# Reading an antibody interface with an S100 protein

A glutamate on one helix of the target meets a tryptophan, an asparagine and a threonine from the starting antibody. Around it lie further acidic residues, a patch of leucines and a lysine-bearing loop. The target is an S100/CaBP-9k-type calcium binding subdomain-containing protein from ray-finned fish, and the binder is an antibody Fv.

Target: MASPGRTELENAIVMLVTEFHDAAKTNTATMQSNEFKSLVSKQLSTLVKESDDQKIVAELMTKMKVKDQENITFGEFWVLVQLLATQVYSEKTEDCKCKLL

Starting design: VH: QVQLVQSGAEVKKPGASVKVSCKAFGYDFAFSRIHWVRQAPGQGLEWVGWINLLLNTTRYAQKFQGRVTMTRDTSISTAYMELSRLRSDDTAVYYCARAPFERPDAMDSWGQGTMVTVSS VL: DIQMTQSPSSVSASVGDRVTIACQASQYISSYLNWYQQRPGKAPQLLIYKASSLQSGVPSRFSGSGSGTDFTLTINSLQPEDFATYYCQQGRSRPRTFGGGTKLEIK

All structures and binding effects here are computed rather than measured. Numbering runs sequentially along each chain. Binder residues are marked heavy or light, and unmarked residues belong to the target. Each step is compared with the working design, the best variant so far, and only predicted improvements carry forward.

## 1. Heavy Phe31Asp

The binder with heavy Phe31Asp should bind less avidly than the starting design. In CDR-H1, the phenylalanine rests against Glu59, Leu60, Lys63 and Leu83. The aspartate cannot be placed reliably, but a short, charged side chain probably suits neither the leucines nor the nearby glutamate.

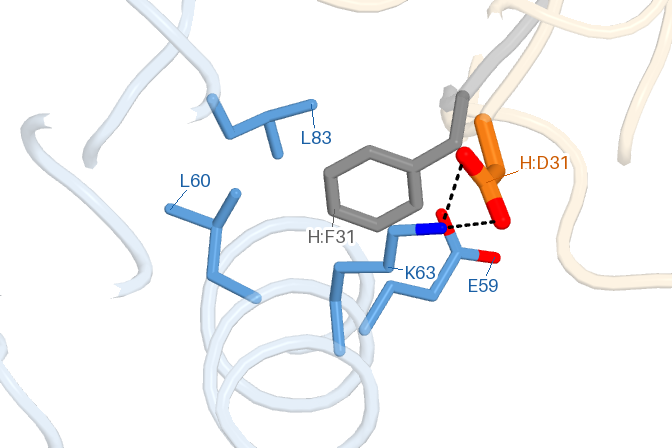
Heavy Phe31Asp, with the old side chain gray, the new one orange, and target Glu59, Leu60, Lys63 and Leu83 blue. Throughout, dashed lines are the polar contacts of just the one model drawn; the description keeps to bonds found in a majority of the models.

## 2. Heavy Ala30Leu

The bottom line on heavy Ala30Leu is improved predicted binding, so it stays. This CDR-H1 alanine hydrogen-bonds to Glu59 through its backbone, whereas leucine lies against that residue, plausibly burying more surface. Elsewhere, heavy Arg59 gains a salt bridge to Glu91, and heavy Arg72 loses its hydrogen bond to the Lys49 backbone.

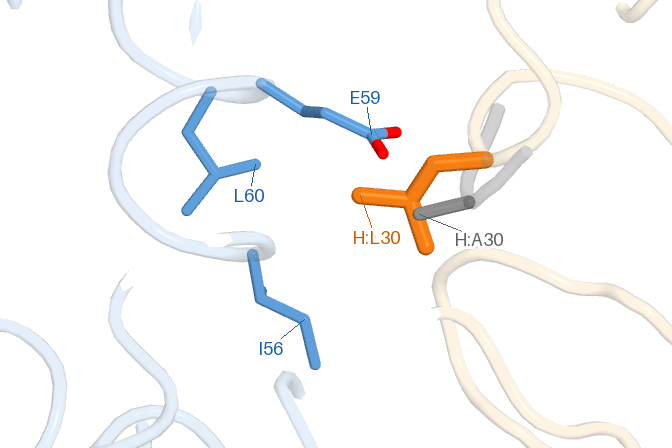
Heavy Ala30Leu beside target Ile56, Glu59 and Leu60.

## 3. Heavy Leu55Phe

Following heavy Leu55Phe, modelled binding is enhanced, and the replacement is kept. The CDR-H2 leucine touches Leu47, Gln87 and Val88, and the ring extends that reach to Leu84 and Glu91. Broader coverage may outweigh heavy Leu54 losing contact with Leu83 and Leu84.

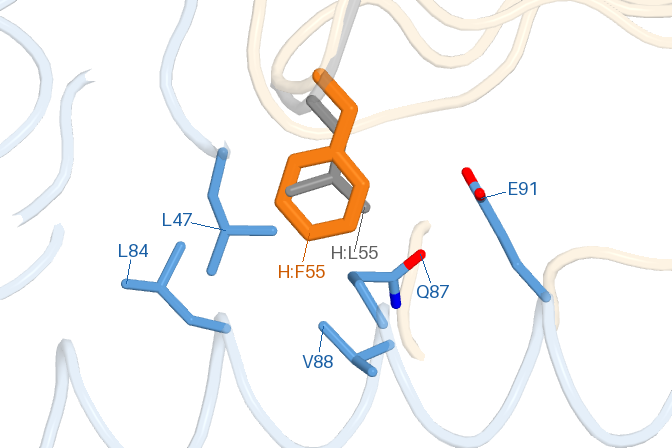
Heavy Leu55Phe among target Leu47, Leu84, Gln87, Val88 and Glu91.

## 4. Heavy Arg33Ala

With heavy Arg33Ala, the antibody should bind less avidly than the working design. The CDR-H1 arginine hydrogen-bonds to Ser90 and forms a salt bridge with Glu94, while alanine makes no lasting contact. Light Arg94 picks up a bridge to Glu94, apparently without making up the loss.

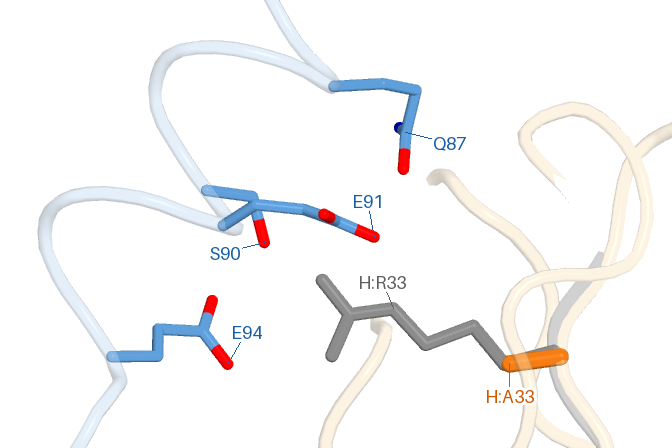
Heavy Arg33Ala with target Gln87, Ser90, Glu91 and Glu94.

## 5. Heavy Asn56Leu

For heavy Asn56Leu, the prediction is improved binding, and it joins the working design. Both side chains lean on Lys49 from CDR-H2, so the contacts do not clearly explain the gain. Leucine may be a better partner for the hydrocarbon stretch of that lysine.

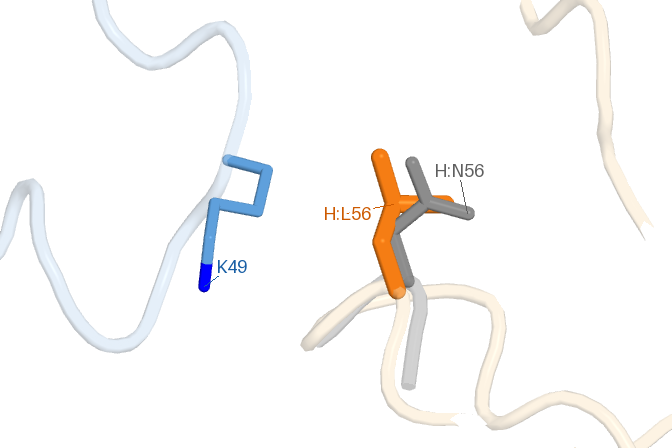
Heavy Asn56Leu next to target Lys49.

## 6. Heavy Phe55Pro

After heavy Phe55Pro, predicted binding is sharply reduced. Phenylalanine covers Leu47, Leu84, Gln87, Val88 and Glu91, and its backbone hydrogen-bonds to Lys49. The proline's placement is uncertain. It offers less surface and restricts the backbone, which could distort CDR-H2.

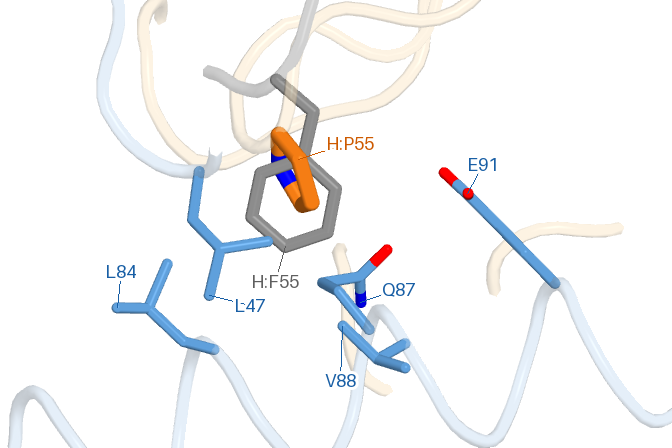
Heavy Phe55Pro among target Leu47, Leu84, Gln87, Val88 and Glu91.

## 7. Heavy Glu102Leu

The binder with heavy Glu102Leu should bind about as avidly as the working design, which keeps its glutamate. This CDR-H3 residue only grazes Lys63, and leucine finds no stable partner, so little seems to be at stake.

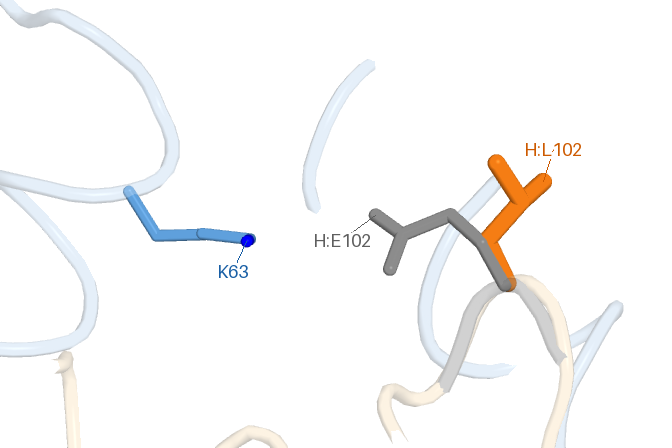
Heavy Glu102Leu near target Lys63.

## 8. Heavy Arg33Thr

The computed verdict on heavy Arg33Thr is poorer binding. The links to Ser90 and Glu94 disappear, and light Arg94 again engages Glu94. Threonine's hydroxyl does not restore what alanine lacks, suggesting that this position needs arginine's length and charge.

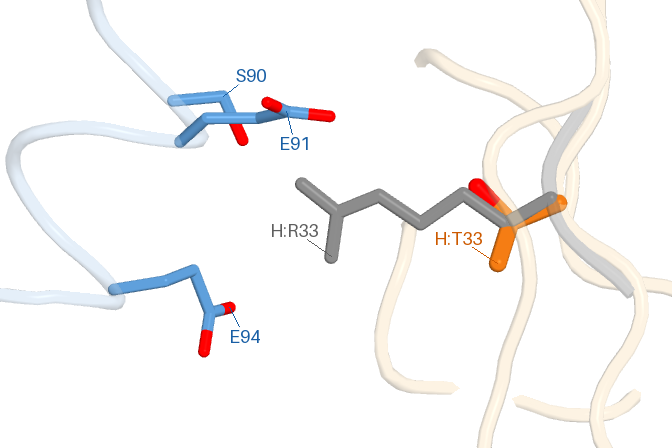
Heavy Arg33Thr with target Ser90, Glu91 and Glu94.

## 9. Heavy Phe55Asn + heavy Thr57Lys

Following heavy Phe55Asn + heavy Thr57Lys, expected binding is enhanced, and both carry forward. Asparagine gives up most of the ring's coverage but still touches Leu47 and hydrogen-bonds to Glu91. Lysine, also in CDR-H2, replaces threonine's hydrogen bond to Glu91 with a salt bridge. Both suit a carboxylate, and this step alone cannot divide the credit.

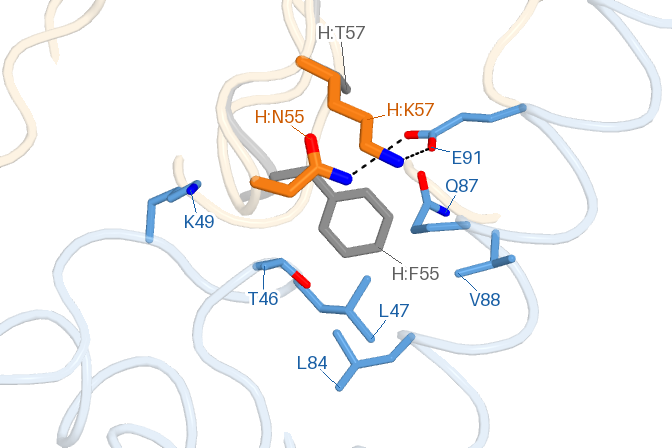
Heavy Phe55Asn + heavy Thr57Lys with target residues including Leu47, Gln87, Val88 and Glu91.

## 10. Heavy Asn55Phe

With heavy Asn55Phe, the antibody should bind far less avidly than the working design. The ring contacts Leu47, Gln87, Val88 and Glu91 but cannot supply asparagine's hydrogen bond. The backbone pairing of heavy Leu54 with Lys49 also goes, as does the bond from light Arg92 to the Thr93 backbone. Although phenylalanine outranks leucine in step 3, these polar links appear to be worth more here than its coverage.

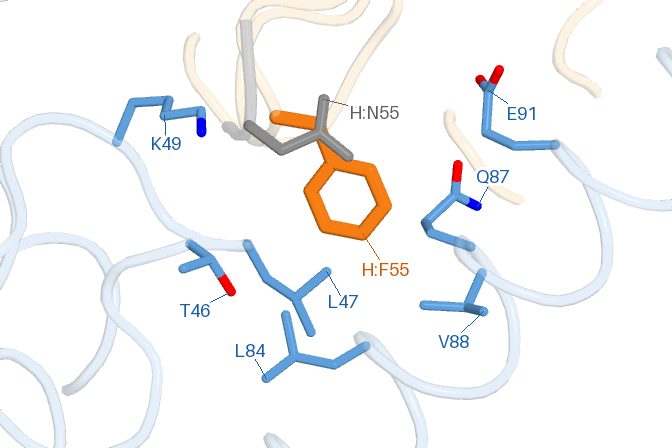
Heavy Asn55Phe with target residues including Leu47, Lys49, Gln87, Val88 and Glu91.

## 11. Heavy Leu30Tyr + heavy Leu54Phe + light Tyr28Phe

The bottom line on this combination is poorer predicted binding. Heavy Tyr30 touches Ile56 as well as Glu59. Heavy Phe54 leaves Val48 and the Lys49 backbone for Leu60, Leu83, Leu84 and Gln87. In CDR-L1, light Phe28 only brushes Leu100, where tyrosine sits snugly. The lost backbone pairing may matter, but no single replacement can be blamed.

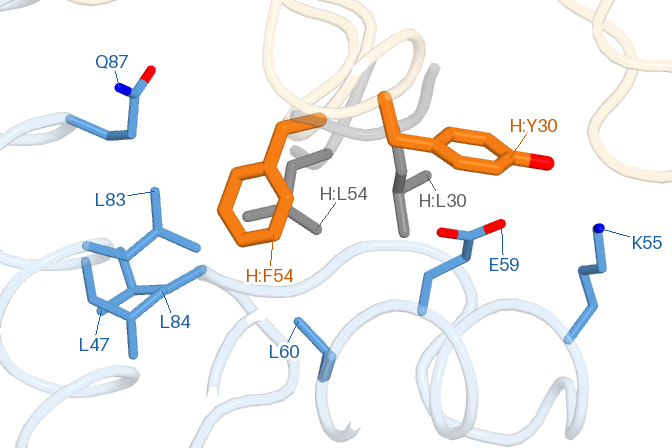
Heavy Leu30Tyr + heavy Leu54Phe with target residues including Glu59, Leu60, Leu83, Leu84 and Gln87.

## 12. Heavy Leu54Tyr + light Tyr28Leu

After heavy Leu54Tyr + light Tyr28Leu, modelled binding is greatly reduced. The original residues engage Val48 and Lys49 from the heavy chain and Leu100 from the light. Neither newcomer has a dependable position, so the contacts cannot explain the drop. As in step 11, an aromatic at heavy 54 coincides with losing light Tyr28, and either could be responsible.

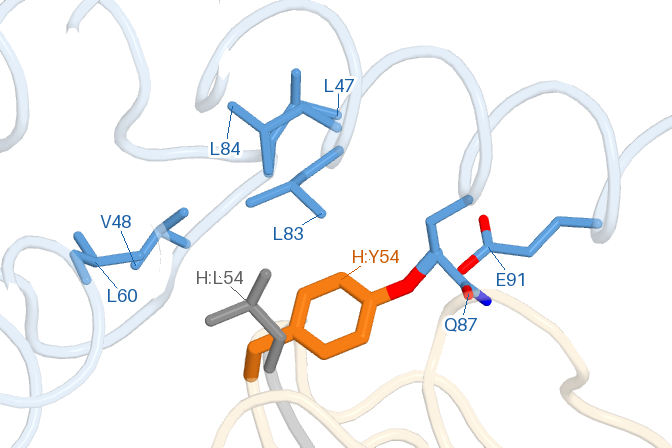
Heavy Leu54Tyr with target residues including Val48, Leu60, Leu83 and Leu84.

## 13. Heavy Lys57Thr

The binder with heavy Lys57Thr should bind about as avidly as the working design, so lysine stays. The salt bridge to Glu91 becomes a simple surface contact at no evident cost. This points to heavy Asn55 as the main source of the gain in step 9.

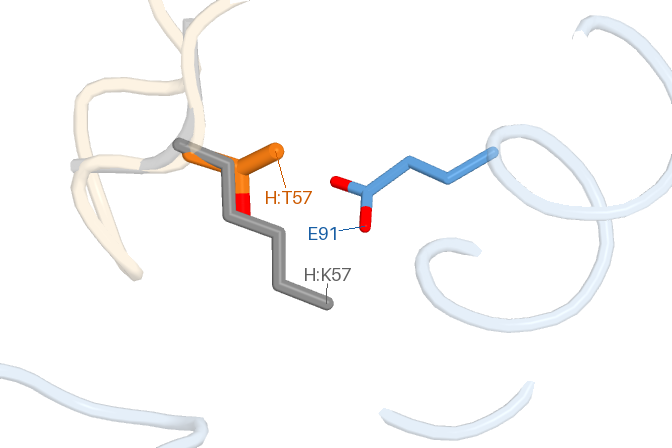
Heavy Lys57Thr beside target Glu91.

## 14. Heavy Asn55Phe + light Arg94Ser

For heavy Asn55Phe + light Arg94Ser, the prediction is much poorer binding. The hydrogen bonds lost in step 10 are lost again. In CDR-L3, serine trades arginine's salt bridge with Asp95 for a hydrogen bond to Glu94. Phenylalanine alone produces a large drop, so serine's own effect is unclear.

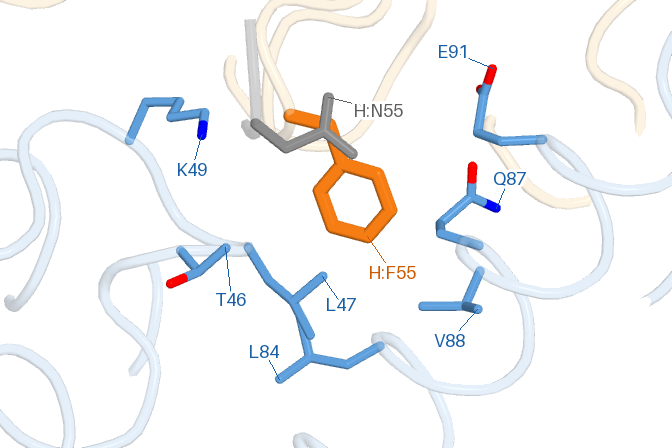
Heavy Asn55Phe with target residues including Leu47, Lys49, Gln87, Val88 and Glu91.

## 15. Heavy Asn55Phe + heavy Lys57Arg + light Arg94Ser

Following these replacements, computed binding is reduced. Heavy Phe55 again exchanges a hydrogen bond for coverage, and light Ser94 bonds to Glu94, which also has the like charge of heavy Asp105 nearby. Heavy Arg57 keeps the salt bridge to Glu91 and lies along that residue too, which may explain why the loss is milder than in step 14.

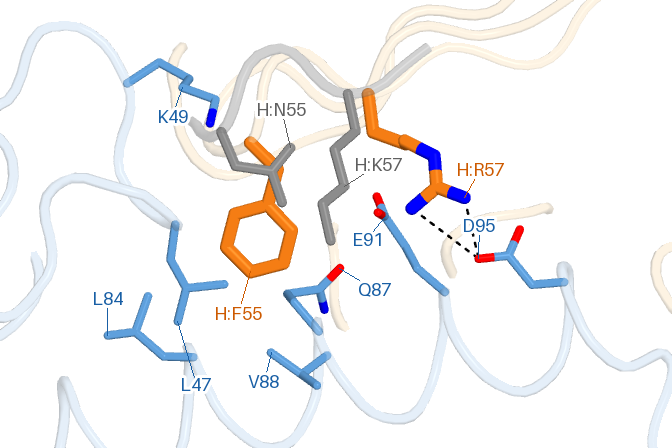
Heavy Asn55Phe + heavy Lys57Arg with target residues including Leu47, Leu84, Glu91 and Asp95.

## 16. Heavy Lys57Thr + heavy Asp105His + light Arg94Asn

This variant should bind more avidly than the working design, and all three replacements are kept. Heavy Thr57 rests against Glu91 without a salt bridge, a neutral change when made alone. In CDR-H3, heavy Asp105 has no steady contact, while histidine skims Glu94 and may ease repulsion by removing a negative charge. Light Asn94 swaps the Asp95 salt bridge for a hydrogen bond and pairs backbone to backbone with Glu94. The histidine's and asparagine's contributions cannot be separated.

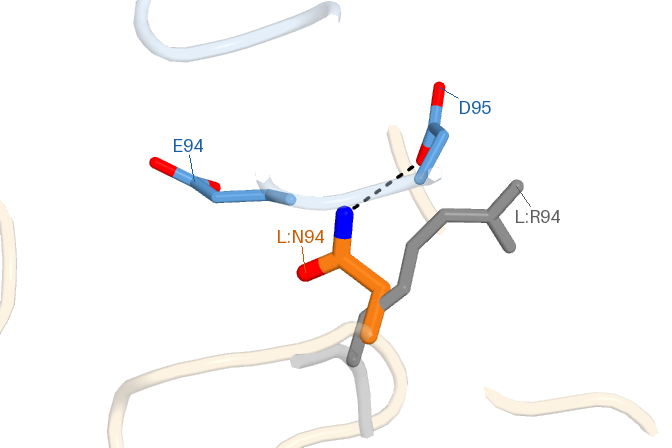
Light Arg94Asn beside target Glu94 and Asp95.

## What this target wants

The best design overall comes from step 16 and is predicted to bind far better than the start, with a confidently modelled interface. It carries heavy Ala30Leu + heavy Leu55Asn + heavy Asn56Leu + heavy Asp105His + light Arg94Asn.

Final design: VH: QVQLVQSGAEVKKPGASVKVSCKAFGYDFLFSRIHWVRQAPGQGLEWVGWINLLNLTTRYAQKFQGRVTMTRDTSISTAYMELSRLRSDDTAVYYCARAPFERPHAMDSWGQGTMVTVSS VL: DIQMTQSPSSVSASVGDRVTIACQASQYISSYLNWYQQRPGKAPQLLIYKASSLQSGVPSRFSGSGSGTDFTLTINSLQPEDFATYYCQQGRSNPRTFGGGTKLEIK

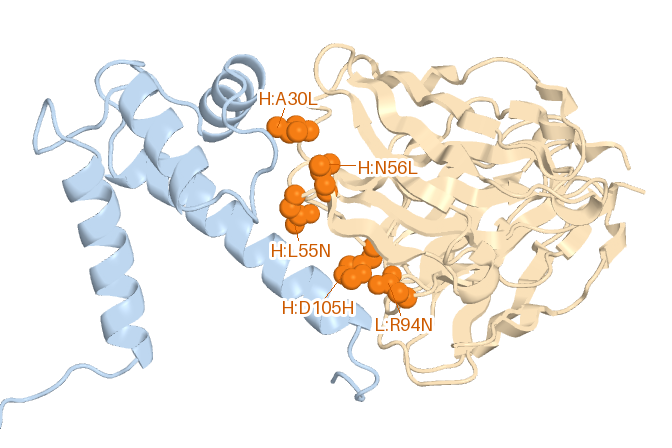
The whole final complex, with the target pale blue, the binder pale orange and side chains that differ from the start as orange spheres.

The predictions favor hydrophobic side chains on one side of the site: heavy Phe31 against Leu60 and Leu83, heavy Leu30 against Ile56 and Glu59, and heavy Leu56 along Lys49. On the acidic helix they favor well-placed polar partners, notably the long, positive heavy Arg33 for Glu94 and the small amide of heavy Asn55 for Glu91. Heavy His105 and light Asn94 are supported only in combination, and heavy 57 accepts threonine or lysine alongside heavy Asn55.

They disfavor aspartate at heavy 31, short side chains at heavy 33, and proline or a return to phenylalanine at heavy 55. They also disfavor an aromatic at heavy 54 combined with replacing light Tyr28. Extra contact surface does not appear to pay when it costs the hydrogen bonds to Glu91 and the Lys49 backbone.